# Nanobody design against a pterin pyrophosphokinase

A phenylalanine wedged in sequence between a valine and a methionine is the landmark of this site, a helical patch with strands and loops alongside. The target is 2-amino-4-hydroxy-6-hydroxymethyldihydropteridine pyrophosphokinase from an unclassified Candidatus Omnitrophota bacterium, possibly just one domain of it.

Target sequence: MPVCYLGIGSNLGKREKNIKEAIKRINALEETKVIAASGLIETEPIGGPAGQPLFLNGALKIKTKLNAAELLKRLKKIEQELGRVKAARFAARVIDLDILFYGNKIIKRKNLKVPHPRVFMREFVLRPLSELL

Starting nanobody: EVQLAESGGGLVEPGGSLRLSCAASGRISGIIASGWGRQAPGKQRELVATIFRRGGTFYVDSVKGRFTISRDNAKNTVYLQMNSLKPEDTAVYYCNAYDVGPGSPDGQSWGQGTQVTVSS

Predicted structure:
Amino acid sequence: MPVCYLGIGSNLGKREKNIKEAIKRINALEETKVIAASGLIETEPIGGPAGQPLFLNGALKIKTKLNAAELLKRLKKIEQELGRVKAARFAARVIDLDILFYGNKIIKRKNLKVPHPRVFMREFVLRPLSELL
Amino acid sequence: EVQLAESGGGLVEPGGSLRLSCAASGRISGIIASGWGRQAPGKQRELVATIFRRGGTFYVDSVKGRFTISRDNAKNTVYLQMNSLKPEDTAVYYCNAYDVGPGSPDGQSWGQGTQVTVSS
Repeated sequence: MPVCYLGIGSNLGKREKNIKEAIKRINALEETKVIAASGLIETEPIGGPAGQPLFLNGALKIKTKLNAAELLKRLKKIEQELGRVKAARFAARVIDLDILFYGNKIIKRKNLKVPHPRVFMREFVLRPLSELL
Repeated sequence: EVQLAESGGGLVEPGGSLRLSCAASGRISGIIASGWGRQAPGKQRELVATIFRRGGTFYVDSVKGRFTISRDNAKNTVYLQMNSLKPEDTAVYYCNAYDVGPGSPDGQSWGQGTQVTVSS
């Protein structure tokens, strides 16, 4: 089972509760287990309307037999299920989930890039991730 | 544009060591992470190790404890120390850099590669 690292964030509603619920749903995916979660840091949103709430950001270490495309699909479904209540002009998010590493794979597809260098380049990703590396 | 030049590959017996170097030149101010990938014949290129501008490192499981990535900022050079080499480490090793500069459409650049062969 490849070891994968995910980014996780929330800036709408009960942010910590949203993150806990997302972790629970990720751990419930078939052939998937959350091994570790980082602490959370509070950060300013990047882009979108002024005055957005601050993010709580963290990282997860997981094991999964899902391939990277299937994992992404399941993570996006979790985002949609948790976020179905709010869709302002898009800016604030109940939950954001990103794949940071998928084992040793380098994937460059139209809708899936792993590792994704632009997500990695931000302090709110790198600090929580460094706790799990 | 960032240019990356690898060196240090060669033929080595199992259990041996090699040190790869990757010198970066050109528009290097935007590099926030550098590292190594490798590609064995008939296989897809895979990650090996990454070093971030702020000093964190990532290693794939197959090389943890045997390979060490490091950086000399004065020389704009990233190193990969490879110890306890195994035949399955045989591959072309490529240096890469993750770049946030405005002229970087994919956010990363790759070198041309250096061959490492581990054989008795």

Numbering runs sequentially along each chain rather than following an antibody scheme, and all edits are on the binder. Every structure and outcome here is a computed prediction, untested by experiment.

At the start, the binder's framework residues E46 and L47 hydrogen bond to target N104, and CDR2 residue R54 forms a salt bridge with target E123.

## The aromatics of CDR2 and CDR3

Round 1 tries Y98V, and predicted binding is greatly reduced. The CDR3 tyrosine rests against target P117, whereas the valine variant has no reliable binding pose. Proline often stacks well on aromatic rings, and valine probably lacks the reach and flat surface to stand in.

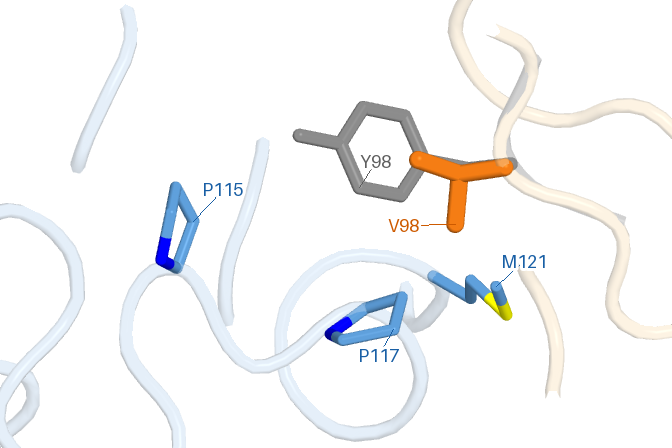
Y98V laid onto the earlier pose near target P115, P117 and M121, with the old side chain gray, the new one orange and target residues blue. These views use one predicted model apiece and draw its polar contacts as dashes; the discussion ignores those that don't recur across predictions.

Round 2, F52K/F58H/Y98Q, scores far below the start. Binder F52 normally covers target L126 and L133, while F58 lies against target Y5, F101 and L133. The variant cannot be placed with confidence, plausibly because polar groups suit these greasy surfaces poorly, though no single edit can be blamed.

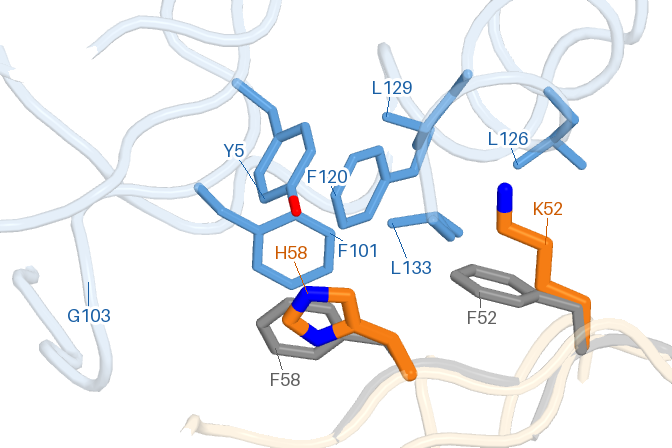
F52K and F58H laid onto the earlier pose, near target Y5, F101, L126 and L133.

With F58Y/V100T/Q108E in round 3, predicted affinity increases sharply. Y58 keeps the phenylalanine's packing and adds a hydrogen bond to the backbone of target G103. In CDR3, T100 stays against target M121, and E108 turns a glancing contact with target K108 into a salt bridge. Either new polar interaction could explain the gain, and all three edits carry forward.

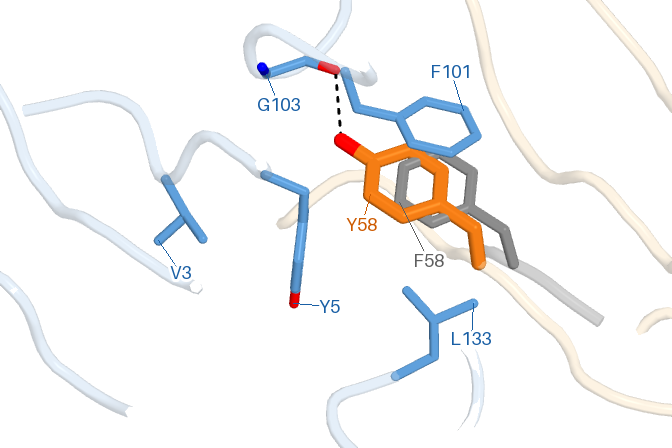
F58Y among target V3, Y5, F101, G103 and L133.

Round 4 combines F52Y/T57P/Y58H, and predicted binding drops steeply, with no dependable pose. In the best design so far, F52 sits among target F101, V119, F120 and L126, where a hydroxyl may lack a partner. Proline could also distort CDR2, and histidine may be too short to reach target G103.

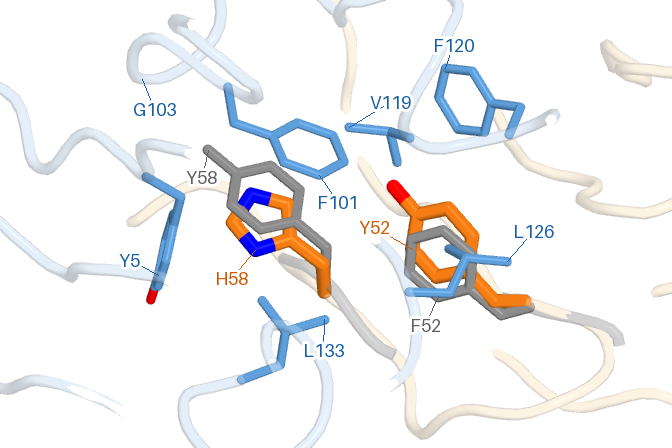
F52Y and Y58H laid onto the earlier pose, near target F101, G103, F120 and L126.

## CDR2 and the surface around target L133

Round 5 makes T57I alone, and predicted binding is improved, so the edit stays. Threonine and isoleucine both merely graze target L133, which leaves the gain unexplained by contacts.

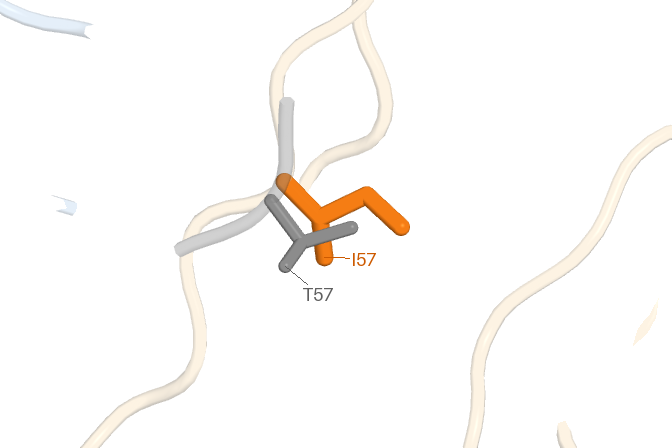
T57I, with no target residue close enough to draw.

F52L/Y58W/D106T, in round 6, scores far below the best design so far. L52 still finds hydrophobic partners, trading target V119 for L133. The bulkier W58 loses both target F101 and the hydrogen bond to G103, lying against G103 and N104 instead. In CDR3, T106 gives up the aspartate's salt bridge with target K113. Any of these could contribute.

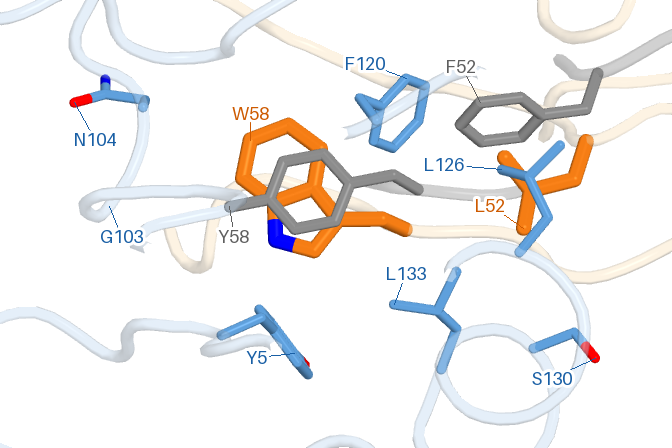
Y58W and F52L near target Y5, G103, N104, F120, L126 and L133.

For T50N/Y58F/Y98D in round 7, predicted affinity decreases heavily and the pose becomes uncertain. Y58F removes the hydroxyl, while Y98D puts a charge where the tyrosine now packs against target F120, a residue that binder T50 only brushes. Because the starting design holds a pose with F58, the missing hydroxyl is unlikely to be the whole story.

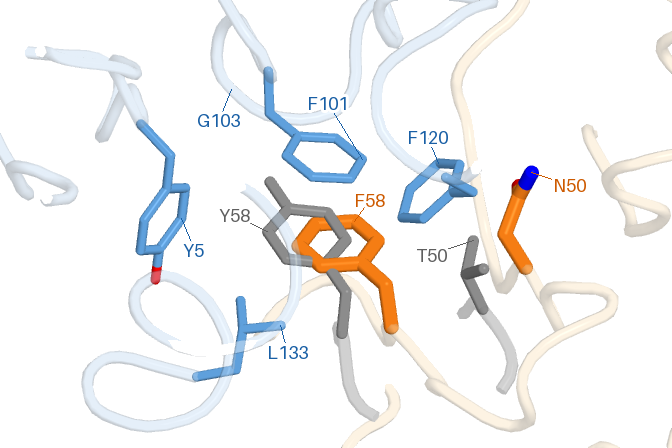
Y58F and T50N near target Y5, F101, G103, F120 and L133.

Round 8 brings F52R/Y58R/D99N, and predicted binding is again much reduced. No convincing complex emerges. Binder D99 has only a marginal contact with target M121, so the likelier trouble is replacing two rings with charged side chains on a largely nonpolar surface.

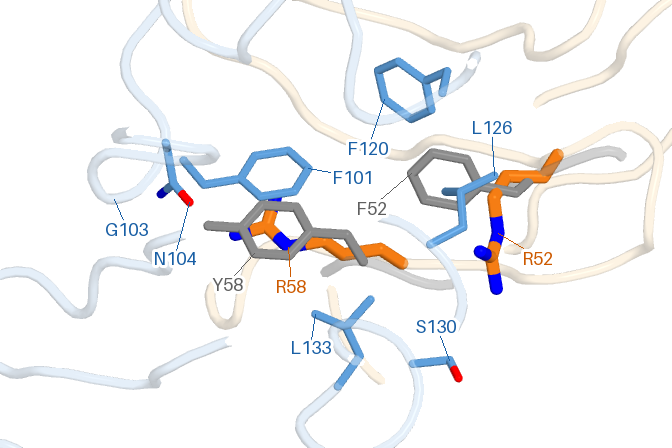
F52R and Y58R near target F101, G103, F120, L126 and L133.

## CDR1 and CDR3 beside the helical patch

I32T, in round 9, leaves predicted binding essentially unchanged. The CDR1 isoleucine packs against target F120, while threonine hydrogen bonds to that residue's backbone. The two interactions seem to be worth about the same, and I32 remains.

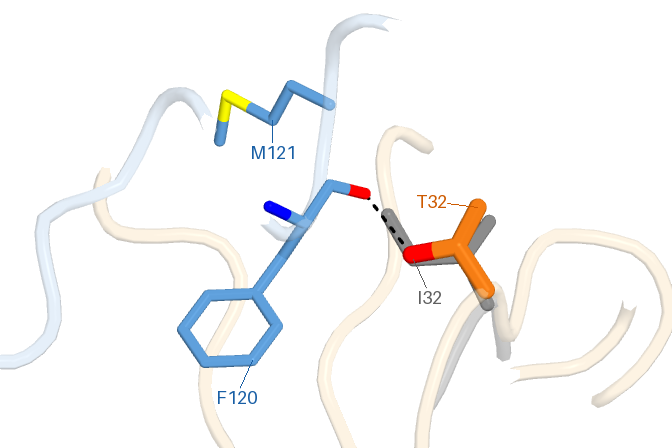
I32T beside target F120 and M121.

Round 10 tests D106W, which scores about level with the best design so far and is not kept. Tryptophan exchanges the salt bridge with target K113 for packing on target P117, and binder K64 ends up near the like charge of target K61. The salt bridge appears replaceable, at least when new packing compensates.

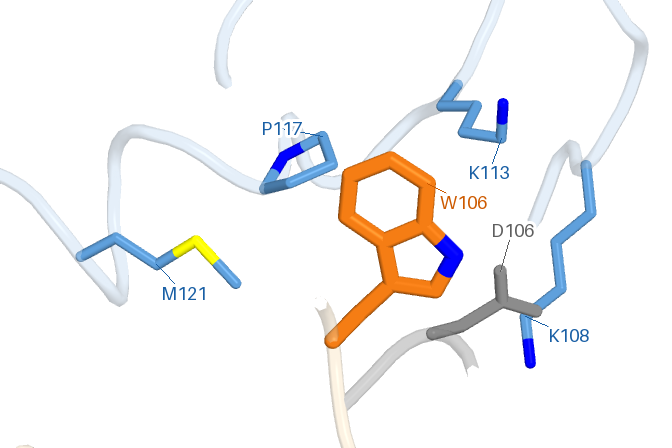
D106W near target K108, K113, P117 and M121.

## CDR2 across the strands and helices

With Y58I in round 11, predicted affinity decreases. Isoleucine still touches target Y5, F101 and L133 but cannot hydrogen bond to G103. Binder F52 also shifts from target V119 toward L129 and L133, and binder R54 approaches the like-charged target R127. This suggests that the tyrosine helps position the whole loop.

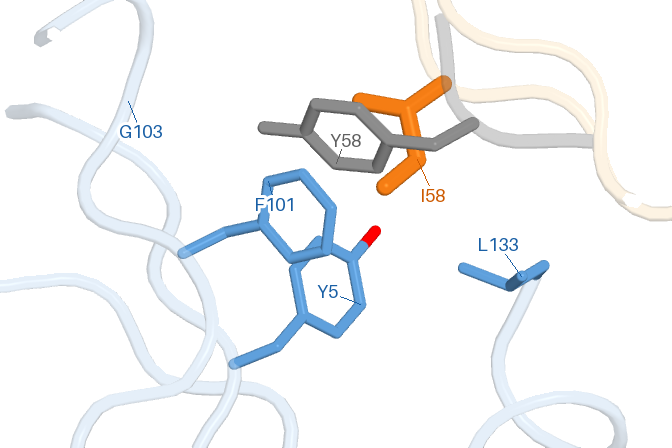
Y58I among target Y5, F101, G103 and L133.

Round 12 tries Y58V, and predicted binding is strongly reduced, this time without a trustworthy pose. Valine also lacks the hydroxyl and is smaller than isoleucine, so it presumably covers even less of target Y5 and F101.

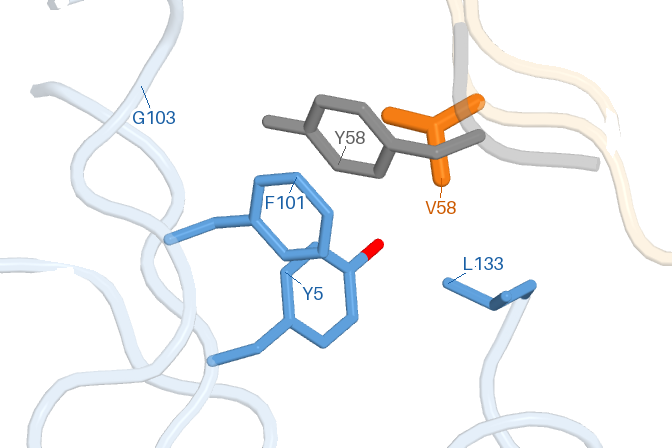
Y58V near target Y5, F101, G103 and L133.

In round 13, I32V/F52L/G56L scores above the best design so far and replaces it. V32 keeps the contact with target F120, and L52 retains the phenylalanine's partners, target V119, F120 and L126. Where glycine barely reaches target S130, L56 packs against both S130 and L133, and binder R53 now leans on target L126.

The extra coverage is a reasonable explanation, although no edit is isolated. Since F52L also appears in round 6, leucine is evidently acceptable here in at least some combinations.

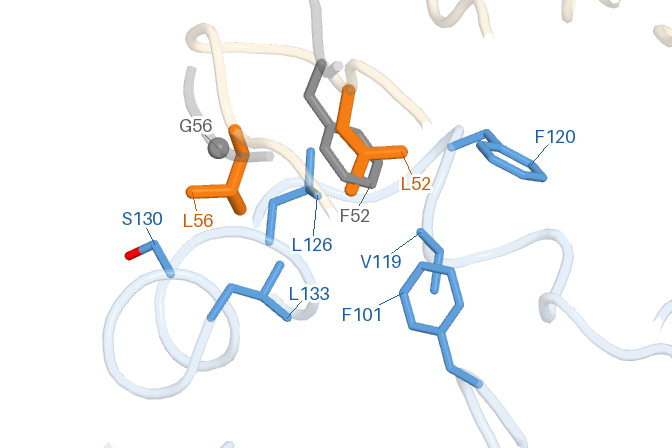
F52L and G56L near target V119, F120, L126, S130 and L133.

Round 14, R53K/I57N/Y58E, brings a large decrease in predicted affinity and no settled pose. Glutamate puts a charge where a ring meets target Y5 and F101, which is the most obvious suspect. However, the variant also replaces the isoleucine gained in round 5 and the arginine lying on target L126.

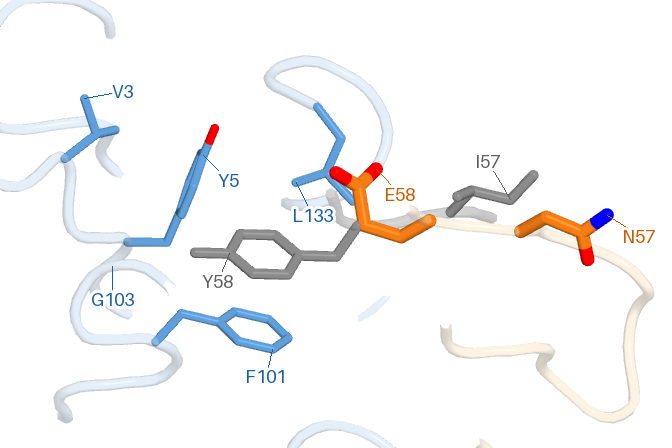
Y58E and I57N near target V3, Y5, F101, G103 and L133.

L52S/R54K/Y58V follows in round 15 and scores far below the best design so far. K54 preserves the salt bridge with target E123, but S52 hardly reaches F120 and loses V119 and L126. V58 loses target Y5 and the G103 hydrogen bond. Binder T50 and L56 pick up target F120 and L126 respectively, apparently too little to make up for the smaller side chains.

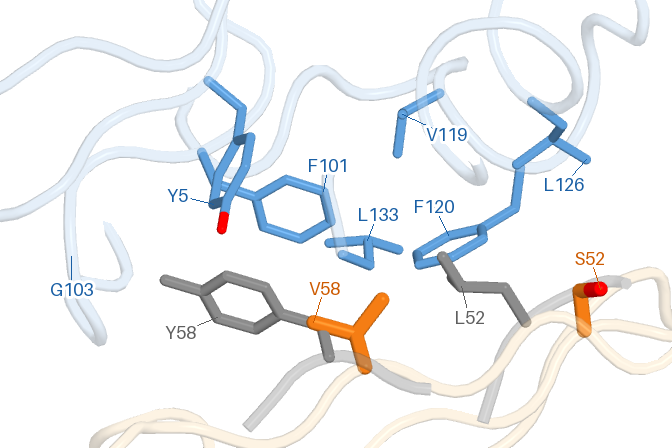
Y58V and L52S near target Y5, F101, G103, F120 and L126.

## CDR3 against target M121

After T100I in round 16, predicted binding is about the same, and threonine stays. Both side chains pack on target M121, as the original valine does, so this position seems to accept a branched residue with or without a hydroxyl.

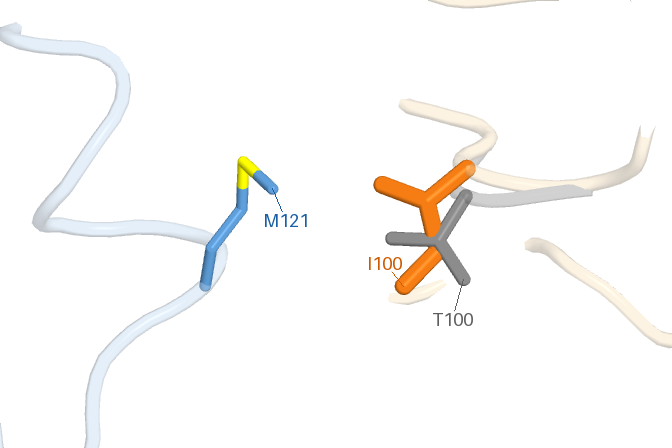
T100I beside target M121.

## What the target wants from a binder

The best design overall comes from round 13 and carries I32V/F52L/G56L/T57I/F58Y/V100T/Q108E. It scores far above the start, with a confidently predicted interface.

Final nanobody: EVQLAESGGGLVEPGGSLRLSCAASGRISGIVASGWGRQAPGKQRELVATILRRGLIYYVDSVKGRFTISRDNAKNTVYLQMNSLKPEDTAVYYCNAYDTGPGSPDGESWGQGTQVTVSS

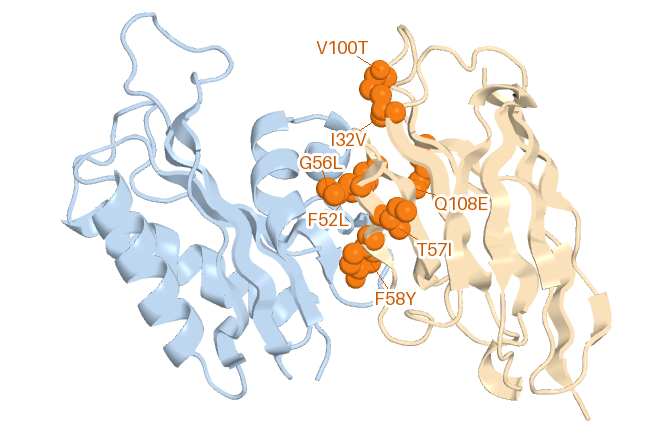
The final complex, with the target pale blue, the binder pale orange and side chains that differ from the start as orange spheres.

The predictions favor tyrosine at binder position 58, with its ring on target Y5 and F101 and a hydrogen bond to the G103 backbone. They favor leucine or phenylalanine at 52, against target V119, F120 and L126, and retaining Y98 beside target F120. Leucine at 56 extends the hydrophobic coverage, and isoleucine at 57 helps for reasons the contacts do not reveal.

Around that core, the best model pairs binder R54 with target E123 and binder E108 with target K108. Framework residues E46, L47, V60 and W110 hold the target loop containing N104 and I106, though no round tests them. Binder positions 32, 100 and 106 tolerate some variation.

The clearest things to avoid are small aliphatic residues at 58 and valine at 98. Charged or polar replacements for the side chains at 52, 58 and 98 also fare badly in the predictions, although that evidence comes entirely from combined edits.